# Minibinder design against a Shewanella DUF2726 protein

The target is a DUF2726 domain-containing protein from Shewanella. Its site is a mostly helical surface with a hydrophobic centre and a rim rich in acidic side chains.

Target sequence, possibly one domain of the protein: MVDATVSIKPHLLDKESMHFLKSLKSIASNRYDVLYGASLVNVVDIDDSIKNHEEVQDFMEHCHLDYVVVDNESSAVKLVVSDPDASSDEQMKFVEKCLDYIGVQFIKLDKDKHCDEALLRNALAA

Starting minibinder, 71 residues: SEEELEELLRRMARERMSEEEYRRLEEEYKFLFILGYYILLRKRKELTEEEIVESIERIVEMMQEEIRRNQ

Computed backbone of the complex, before any changes:
Amino acid sequence: MVDATVSIKPHLLDKESMHFLKSLKSIASNRYDVLYGASLVNVVDIDDSIKNHEEVQDFMEHCHLDYVVVDNESSAVKLVVSDPDASSDEQMKFVEKCLDYIGVQFIKLDKDKHCDEALLRNALAA
Amino acid sequence: SEEELEELLRRMARERMSEEEYRRLEEEYKFLFILGYYILLRKRKELTEEEIVESIERIVEMMQEEIRRNQ
Repeated sequence: MVDATVSIKPHLLDKESMHFLKSLKSIASNRYDVLYGASLVNVVDIDDSIKNHEEVQDFMEHCHLDYVVVDNESSAVKLVVSDPDASSDEQMKFVEKCLDYIGVQFIKLDKDKHCDEALLRNALAA
Repeated sequence: SEEELEELLRRMARERMSEEEYRRLEEEYKFLFILGYYILLRKRKELTEEEIVESIERIVEMMQEEIRRNQ
């Protein structure tokens, strides 16, 4: 047996991302929870026969959403906030089209991993 | 170009699908087409022209199978 070589990454999120996460949680307050690390397949329901195609699996599983804001009571998705650098440009454009199609609000972070706090508050007030 | 890839995908879909299947692709399966298109758009960065055509054929076949499954 070859012993598995595994070690913990020193950081799950860099400092800028942790700062944004804390800000987002503060805005979400007691009404919403913020989940990190979801992909598009965790939020949308796609026919299993489509997901079984290798090319679809490879593409969809790497459509990263980063931050998913869910209603505490219903568990319904309220808002998605993504770092546009987390996925390819094509995957990010697909995420945007998909979320627009199903009616989920989508906000992309700027290159410094920030976005306007008023934009976030408005998205959650709707 | 991105437009050329989309046109090629549509042309190859028309060639493989019946008129009714293609009508359903355009009217009832827009999301499936968009998915196929963005998969190809991402992959073509690493493919030759021949490999792109082969990938389009696989995507068209996938779309046709899904349309037929729901008839």

All structures and binding effects described here are predicted by computation, and none is measured in a laboratory.

At the start, binder helix 3 lays Leu35, Tyr38 and Ile39 across a patch formed by target Val56, Phe59 and Phe94. Basic binder residues pair with target Glu55, Asp58 and Glu90, while binder helix 4 runs past target Ser49, Ile50 and His53. Each design mutates the parent, meaning the best binder so far.

## Helix 3 and the central patch

Leu32Ile + Ile39Thr + Arg42His is predicted to be strongly deleterious. In the parent, Leu32 touches target Ile50, Ile39 covers target Val56 and Phe59, and Arg42 forms a salt bridge with target Asp58. The variant has no reliable placement on the target. A hydroxyl in the hydrophobic patch and a lost positive charge are both plausible causes.

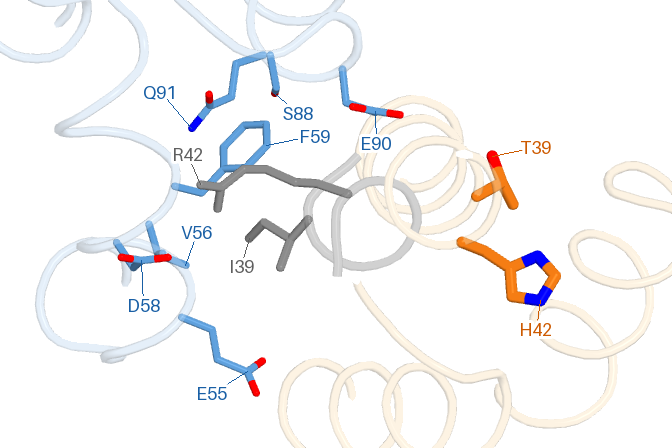
Arg42His and Ile39Thr laid onto the parent's pose near target Val56, Asp58 and Phe59, with old side chains gray, new ones orange and target residues blue. The close-ups each come from a single predicted structure, whose polar contacts are dashed; the description keeps to bonds found in a majority of the models.

Phe31Ser + Leu41Pro + Met62Phe is predicted to impair binding severely, leaving no credible complex. The original residues meet target Cys98, Glu90 and His53, respectively. Serine gives up a large nonpolar surface and proline probably distorts helix 3, though the effects cannot be separated.

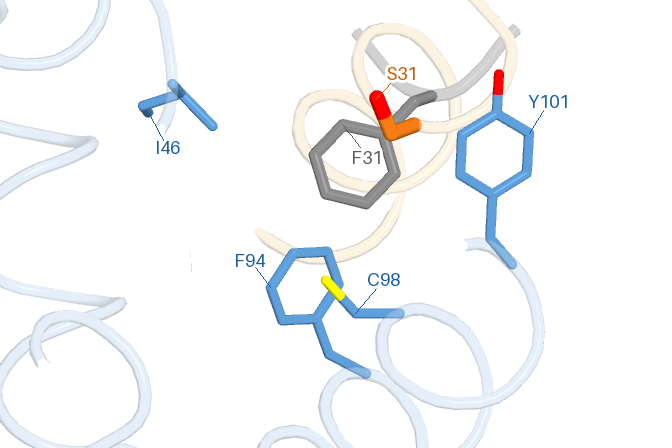
Phe31Ser beside target Ile46, Phe94, Cys98 and Tyr101.

For Phe31Val + Tyr38Ala + Glu66Asp, the prediction is again strongly deleterious, with the binder's position uncertain. The parent's Tyr38 spans target Phe59, Glu90, Lys93, Phe94 and Lys97, a reach alanine cannot match. That is the likeliest loss, but the other mutations also shorten side chains facing target Cys98, Ser49 and Ile50.

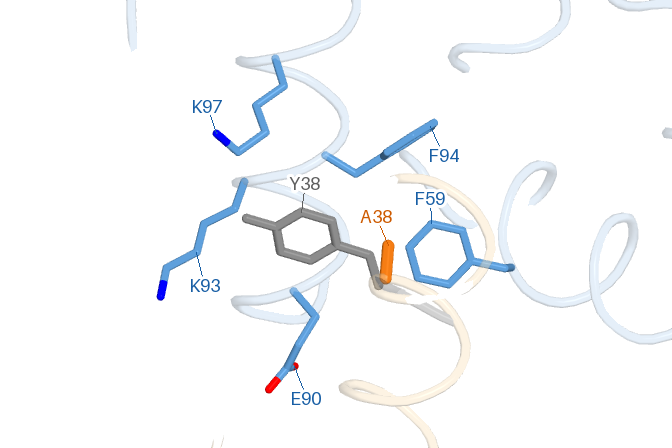
Tyr38Ala laid onto the parent's pose among target Phe59, Glu90, Lys93, Phe94 and Lys97.

## The rim at target Asp47 and Asp58

Met17Leu + Asn70Tyr is predicted to be beneficial, and both mutations carry forward. Binder position 17 lies in a loop and makes no lasting target contact with either side chain. Near the end of helix 4, Tyr70 gains a hydrogen bond to target Asp47, where asparagine has no stable partner. Tyrosine's longer reach probably explains the gain.

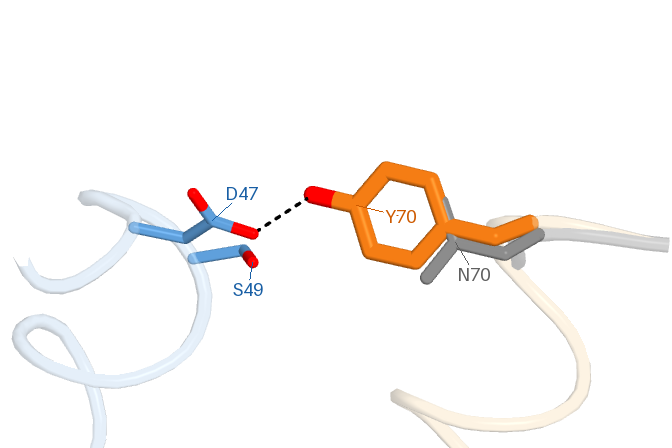
Asn70Tyr next to target Asp47 and Ser49.

Ile34Asp + Arg42Trp + Arg69Lys is predicted to improve binding and becomes the parent. Position 34 trades contact with target Phe94 for a hydrogen bond to target Tyr101. Trp42 gives up arginine's salt bridge but lies against target Asp58, Phe59 and Glu90. Lys69 forms a salt bridge with target Asp47 and a hydrogen bond to target Ser49, which arginine only rests against. Either the new polar pairings or the broad indole ring could be responsible.

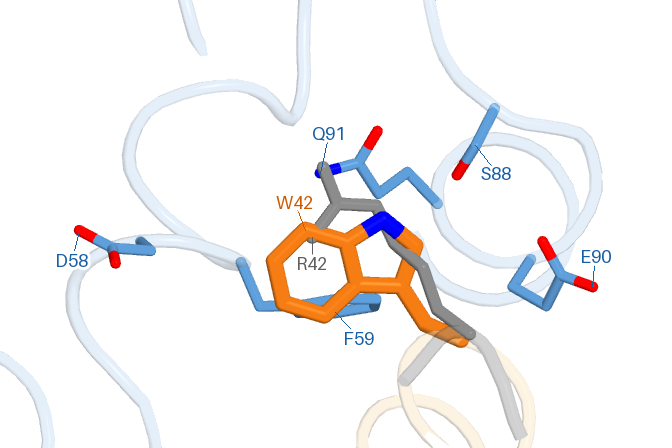
Arg42Trp with target Asp58, Phe59, Glu90 and Gln91.

## Around target Ile50, Phe59 and Phe94

Phe31Leu + Glu66Val is predicted to be neutral and is not kept. Leu31 retains target Phe94, Cys98 and Tyr101, exchanging Ile46 for Lys97. Val66 still touches target Ile50, but loses both the contact with target Asp47 and the like charge beside it. Both positions appear tolerant, unless opposing effects cancel.

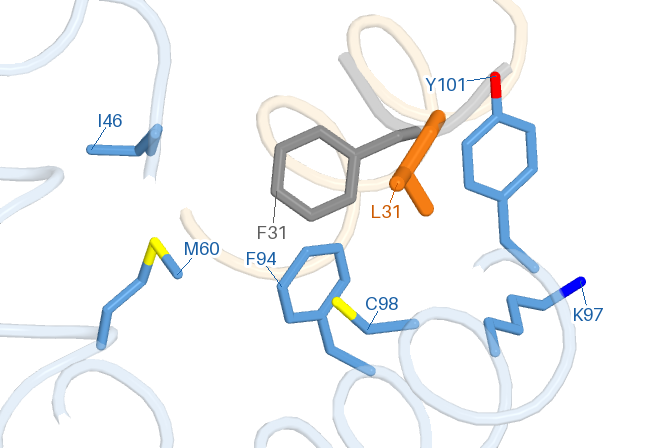
Phe31Leu amid target Ile46, Phe94, Lys97, Cys98 and Tyr101.

With Leu35Arg + Ile39Thr + Ile59Val, predicted binding is severely impaired and no dependable pose emerges. The parent's Leu35 nestles among target Val56, Phe59, Met60 and Phe94, with Ile39 alongside, while binder Ile59 touches target Glu55. Burying arginine's charge in that nonpolar pocket is probably costly, and the polar Thr39 may add to the penalty.

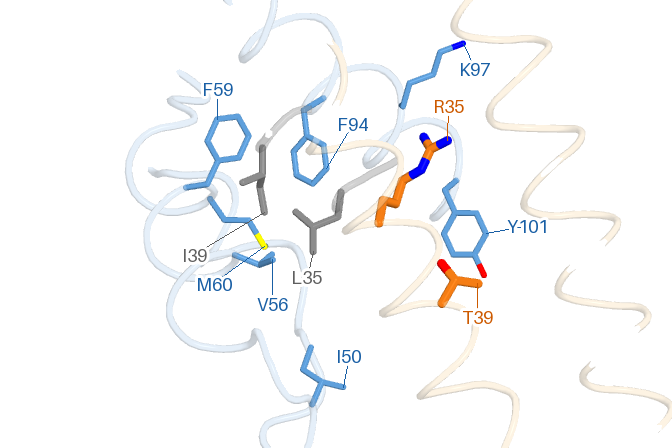
Leu35Arg and Ile39Thr with target Val56, Phe59, Met60 and Phe94.

Lys30Gln + Leu32Tyr + Ser55Tyr is predicted to be deleterious. Gln30 only grazes target Tyr101, against which the lysine rests, and Tyr32 keeps leucine's contact with target Ile50. Binder Tyr55 touches target Glu55 without serine's hydrogen bond, and binder Lys43 loses its salt bridge to the same glutamate. These losses may outweigh a new salt bridge from binder Glu2 to target Lys93.

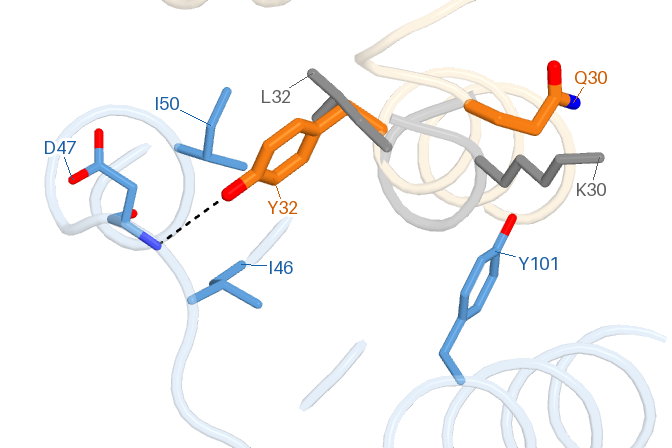
Leu32Tyr and Lys30Gln near target Ile50 and Tyr101.

Phe31Met + Trp42Tyr + Glu66Phe leaves predicted binding about unchanged, so the parent stays. Met31 reaches the same target residues as leucine does there. Tyr42 keeps target Phe59 and Glu90 while shifting from Asp58 toward Ser88 and Gln91, and Phe66 preserves contact with target Asp47 and Ile50. Either aromatic ring seems workable at position 42.

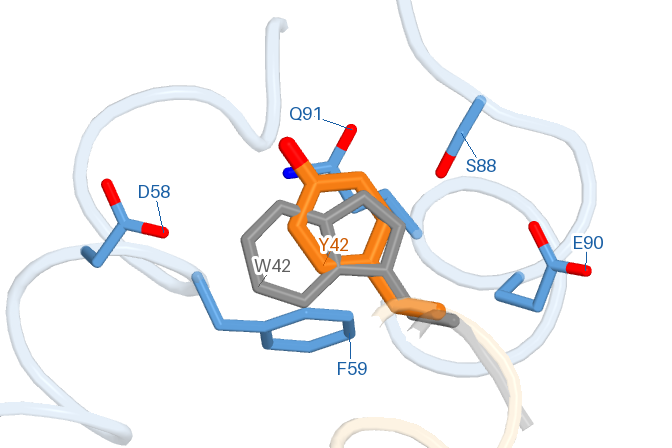
Trp42Tyr beside target Asp58, Phe59, Ser88, Glu90 and Gln91.

## Helix 3 from target Glu55 to Lys97

Ile39Leu + Lys43Tyr + Arg58Lys is predicted to be strongly deleterious. In the parent, Lys43 and Arg58 both form salt bridges with target Glu55. Tyr43 touches that glutamate and hydrogen-bonds to target Asp58 but carries no charge, and Lys58 finds no consistent partner. Since Leu39 still covers target Val56 and Phe59, the lost charge pairing is the more likely cause.

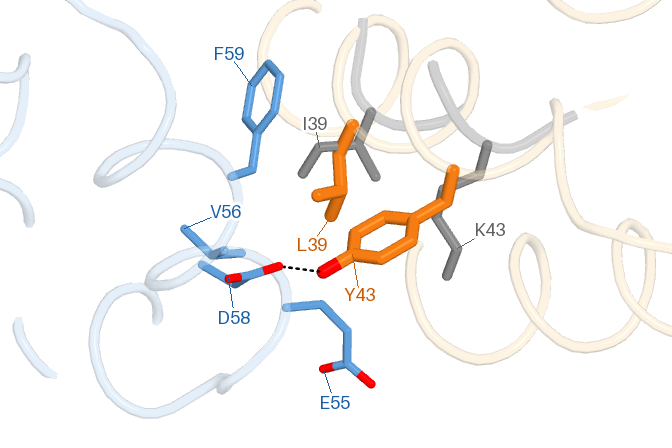
Ile39Leu and Lys43Tyr facing target Glu55, Val56, Asp58 and Phe59.

Phe31Leu + Ile39Val + Leu41Ala is predicted to be beneficial, giving a new parent. Leu31 leaves target Ile46 and Cys98 and sits against Phe94, Lys97 and Tyr101. Val39 keeps target Val56 and Phe59 and adds Glu55, while position 41 only brushes target Glu90 before and after. Binder Glu2 also gains a salt bridge to target Lys93. Smaller side chains may let helix 3 settle better, but Phe31Leu also appears in a neutral design, and no mutation is isolated.

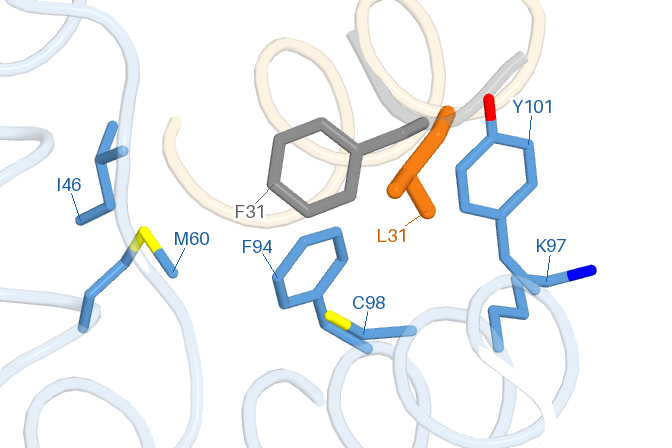
Phe31Leu with target Phe94, Lys97, Cys98 and Tyr101.

Tyr38Gln + Tyr70Lys is predicted to impair binding. Gln38 keeps most of tyrosine's neighbours but loses target Lys97, and it offers no ring to target Phe59 and Phe94. Lys70 scarcely reaches target Asp47 despite its complementary charge, so tyrosine's hydrogen bond disappears. Either loss could account for the result.

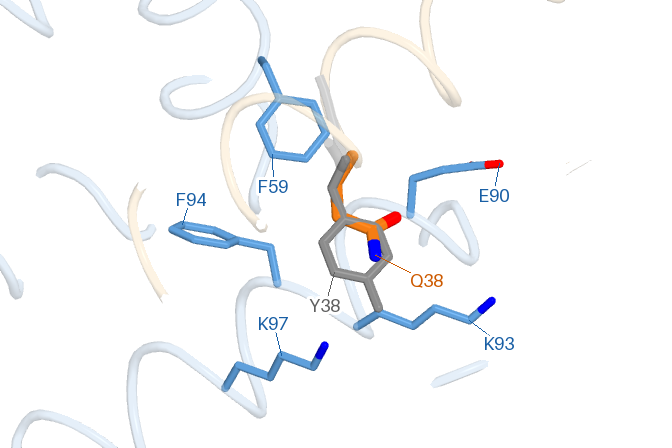
Tyr38Gln among target Phe59, Glu90, Lys93, Phe94 and Lys97.

## Helix 4 beside target Ser49

The predicted effect of Arg58Ala + Glu65Leu + Glu66Ala is deleterious. Ala58 cannot form the salt bridge to target Glu55, and position 65 stays marginal to the interface. Ala66 removes a like charge near target Asp47, but also the hydrogen bond to target Ser49 and contact with target Ile50. Any relief from repulsion seems too small to repay these losses.

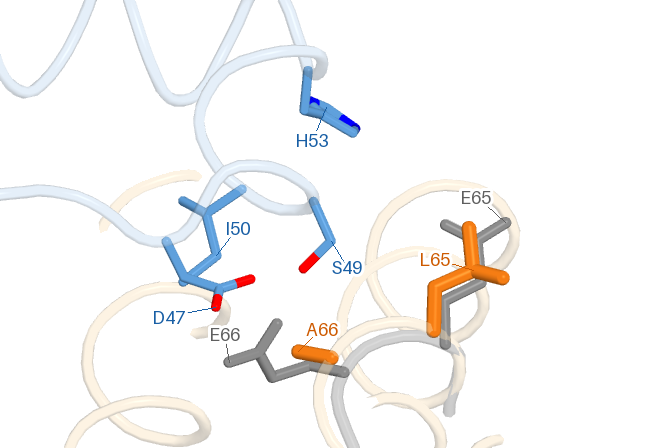
Glu66Ala and Glu65Leu near target Asp47, Ser49, Ile50 and His53.

Asp34Glu + Ala41Val + Glu66Met is also predicted to impair binding. Glu34 keeps contact with target Lys97, and Val41 meets target Glu90 more fully than alanine. Met66 stays against target Asp47 and Ile50 but lacks the hydrogen bond to Ser49. Elsewhere, binder Glu2 leaves target Lys93 and approaches the like-charged target Glu90. That shift may matter, as other nonpolar residues at 66 occur in neutral designs, but the contacts do not settle the cause.

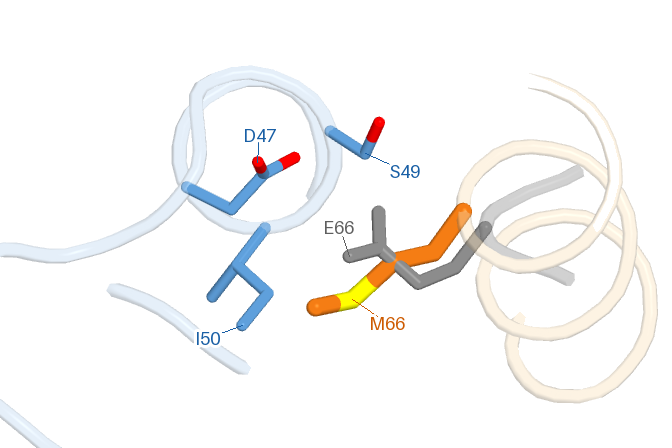
Glu66Met beside target Asp47, Ser49 and Ile50.

## The edge at target Glu90 and Lys93

Glu2Met + Ala41Pro is predicted to be strongly deleterious, and the complex cannot be modelled with confidence. Methionine in helix 1 cannot replace the salt bridge to target Lys93. Ala41 hardly contacts the target, so proline probably acts by disrupting the backbone hydrogen bonds of helix 3. Earlier parents dock without the Glu2 bridge, which makes proline the stronger suspect.

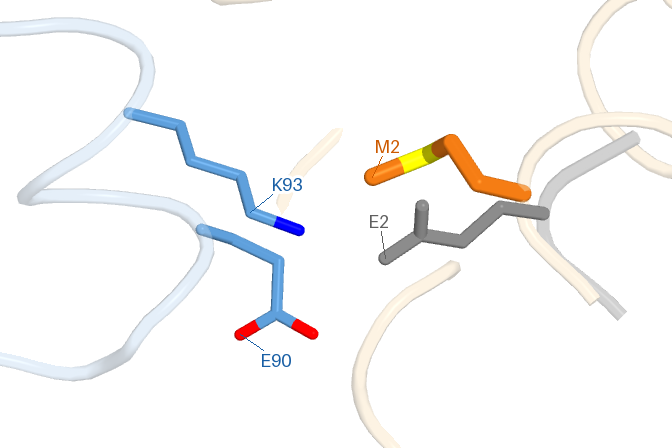
Glu2Met laid onto the parent's pose near target Glu90 and Lys93.

Tyr38Trp + Lys45Asn is predicted to impair binding severely. Trp38 retains target Phe59, Glu90, Lys93 and Phe94 but loses Lys97. Asn45 gives up the salt bridge to target Glu90, and binder Glu2 loses its bridge to target Lys93. The bulkier ring may fit poorly, the lost charge pairs may dominate, or both.

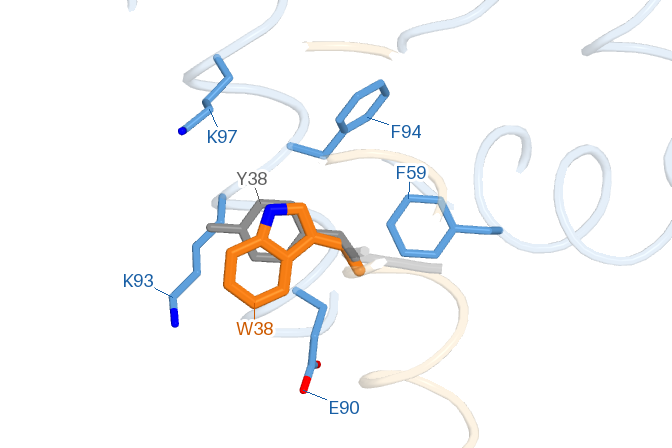
Tyr38Trp with target Phe59, Glu90, Lys93, Phe94 and Lys97.

## The interface as a whole

The best design carries Met17Leu + Phe31Leu + Ile34Asp + Ile39Val + Leu41Ala + Arg42Trp + Arg69Lys + Asn70Tyr. It is predicted to bind far better than the start, with a confidently modelled interface.

Final sequence: SEEELEELLRRMARERLSEEEYRRLEEEYKLLFDLGYYVLAWKRKELTEEEIVESIERIVEMMQEEIRKYQ

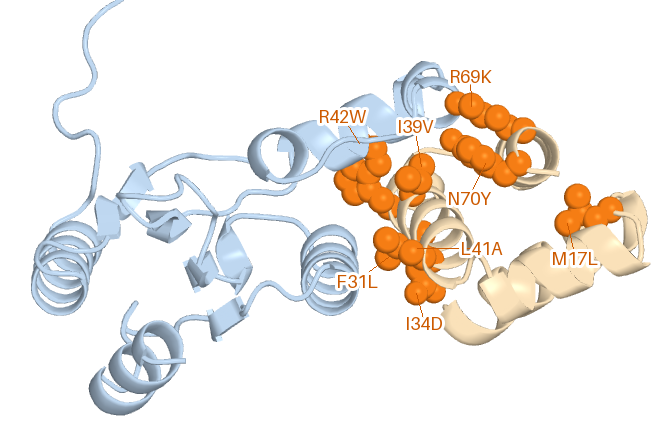
The final complex, with the target pale blue, the binder pale orange and side chains that differ from the start as orange spheres.

Because the mutations come in groups, preferences at single positions are inferences. The predictions favor a nonpolar face on binder helix 3 over target Val56, Phe59, Met60 and Phe94: leucine at 35, tyrosine at 38, valine or isoleucine at 39 and an aromatic ring at 42. Binder position 31 accepts leucine, methionine or phenylalanine, aspartate suits 34, and alanine suffices at 41.

Around that core, they favor partners for the target's acids: binder Arg58 and Lys43 by target Glu55, binder Lys45 by target Glu90, and binder Lys69 and Tyr70 by target Asp47. Binder Glu2 complements target Lys93, and position 66 accepts several side chains that reach target Ile50. The changes to avoid in the binder, on these predictions, are proline within helix 3, charged or polar residues at 35 and 39, replacement of Tyr38, and removal of the positive charges facing target Glu55 and Glu90.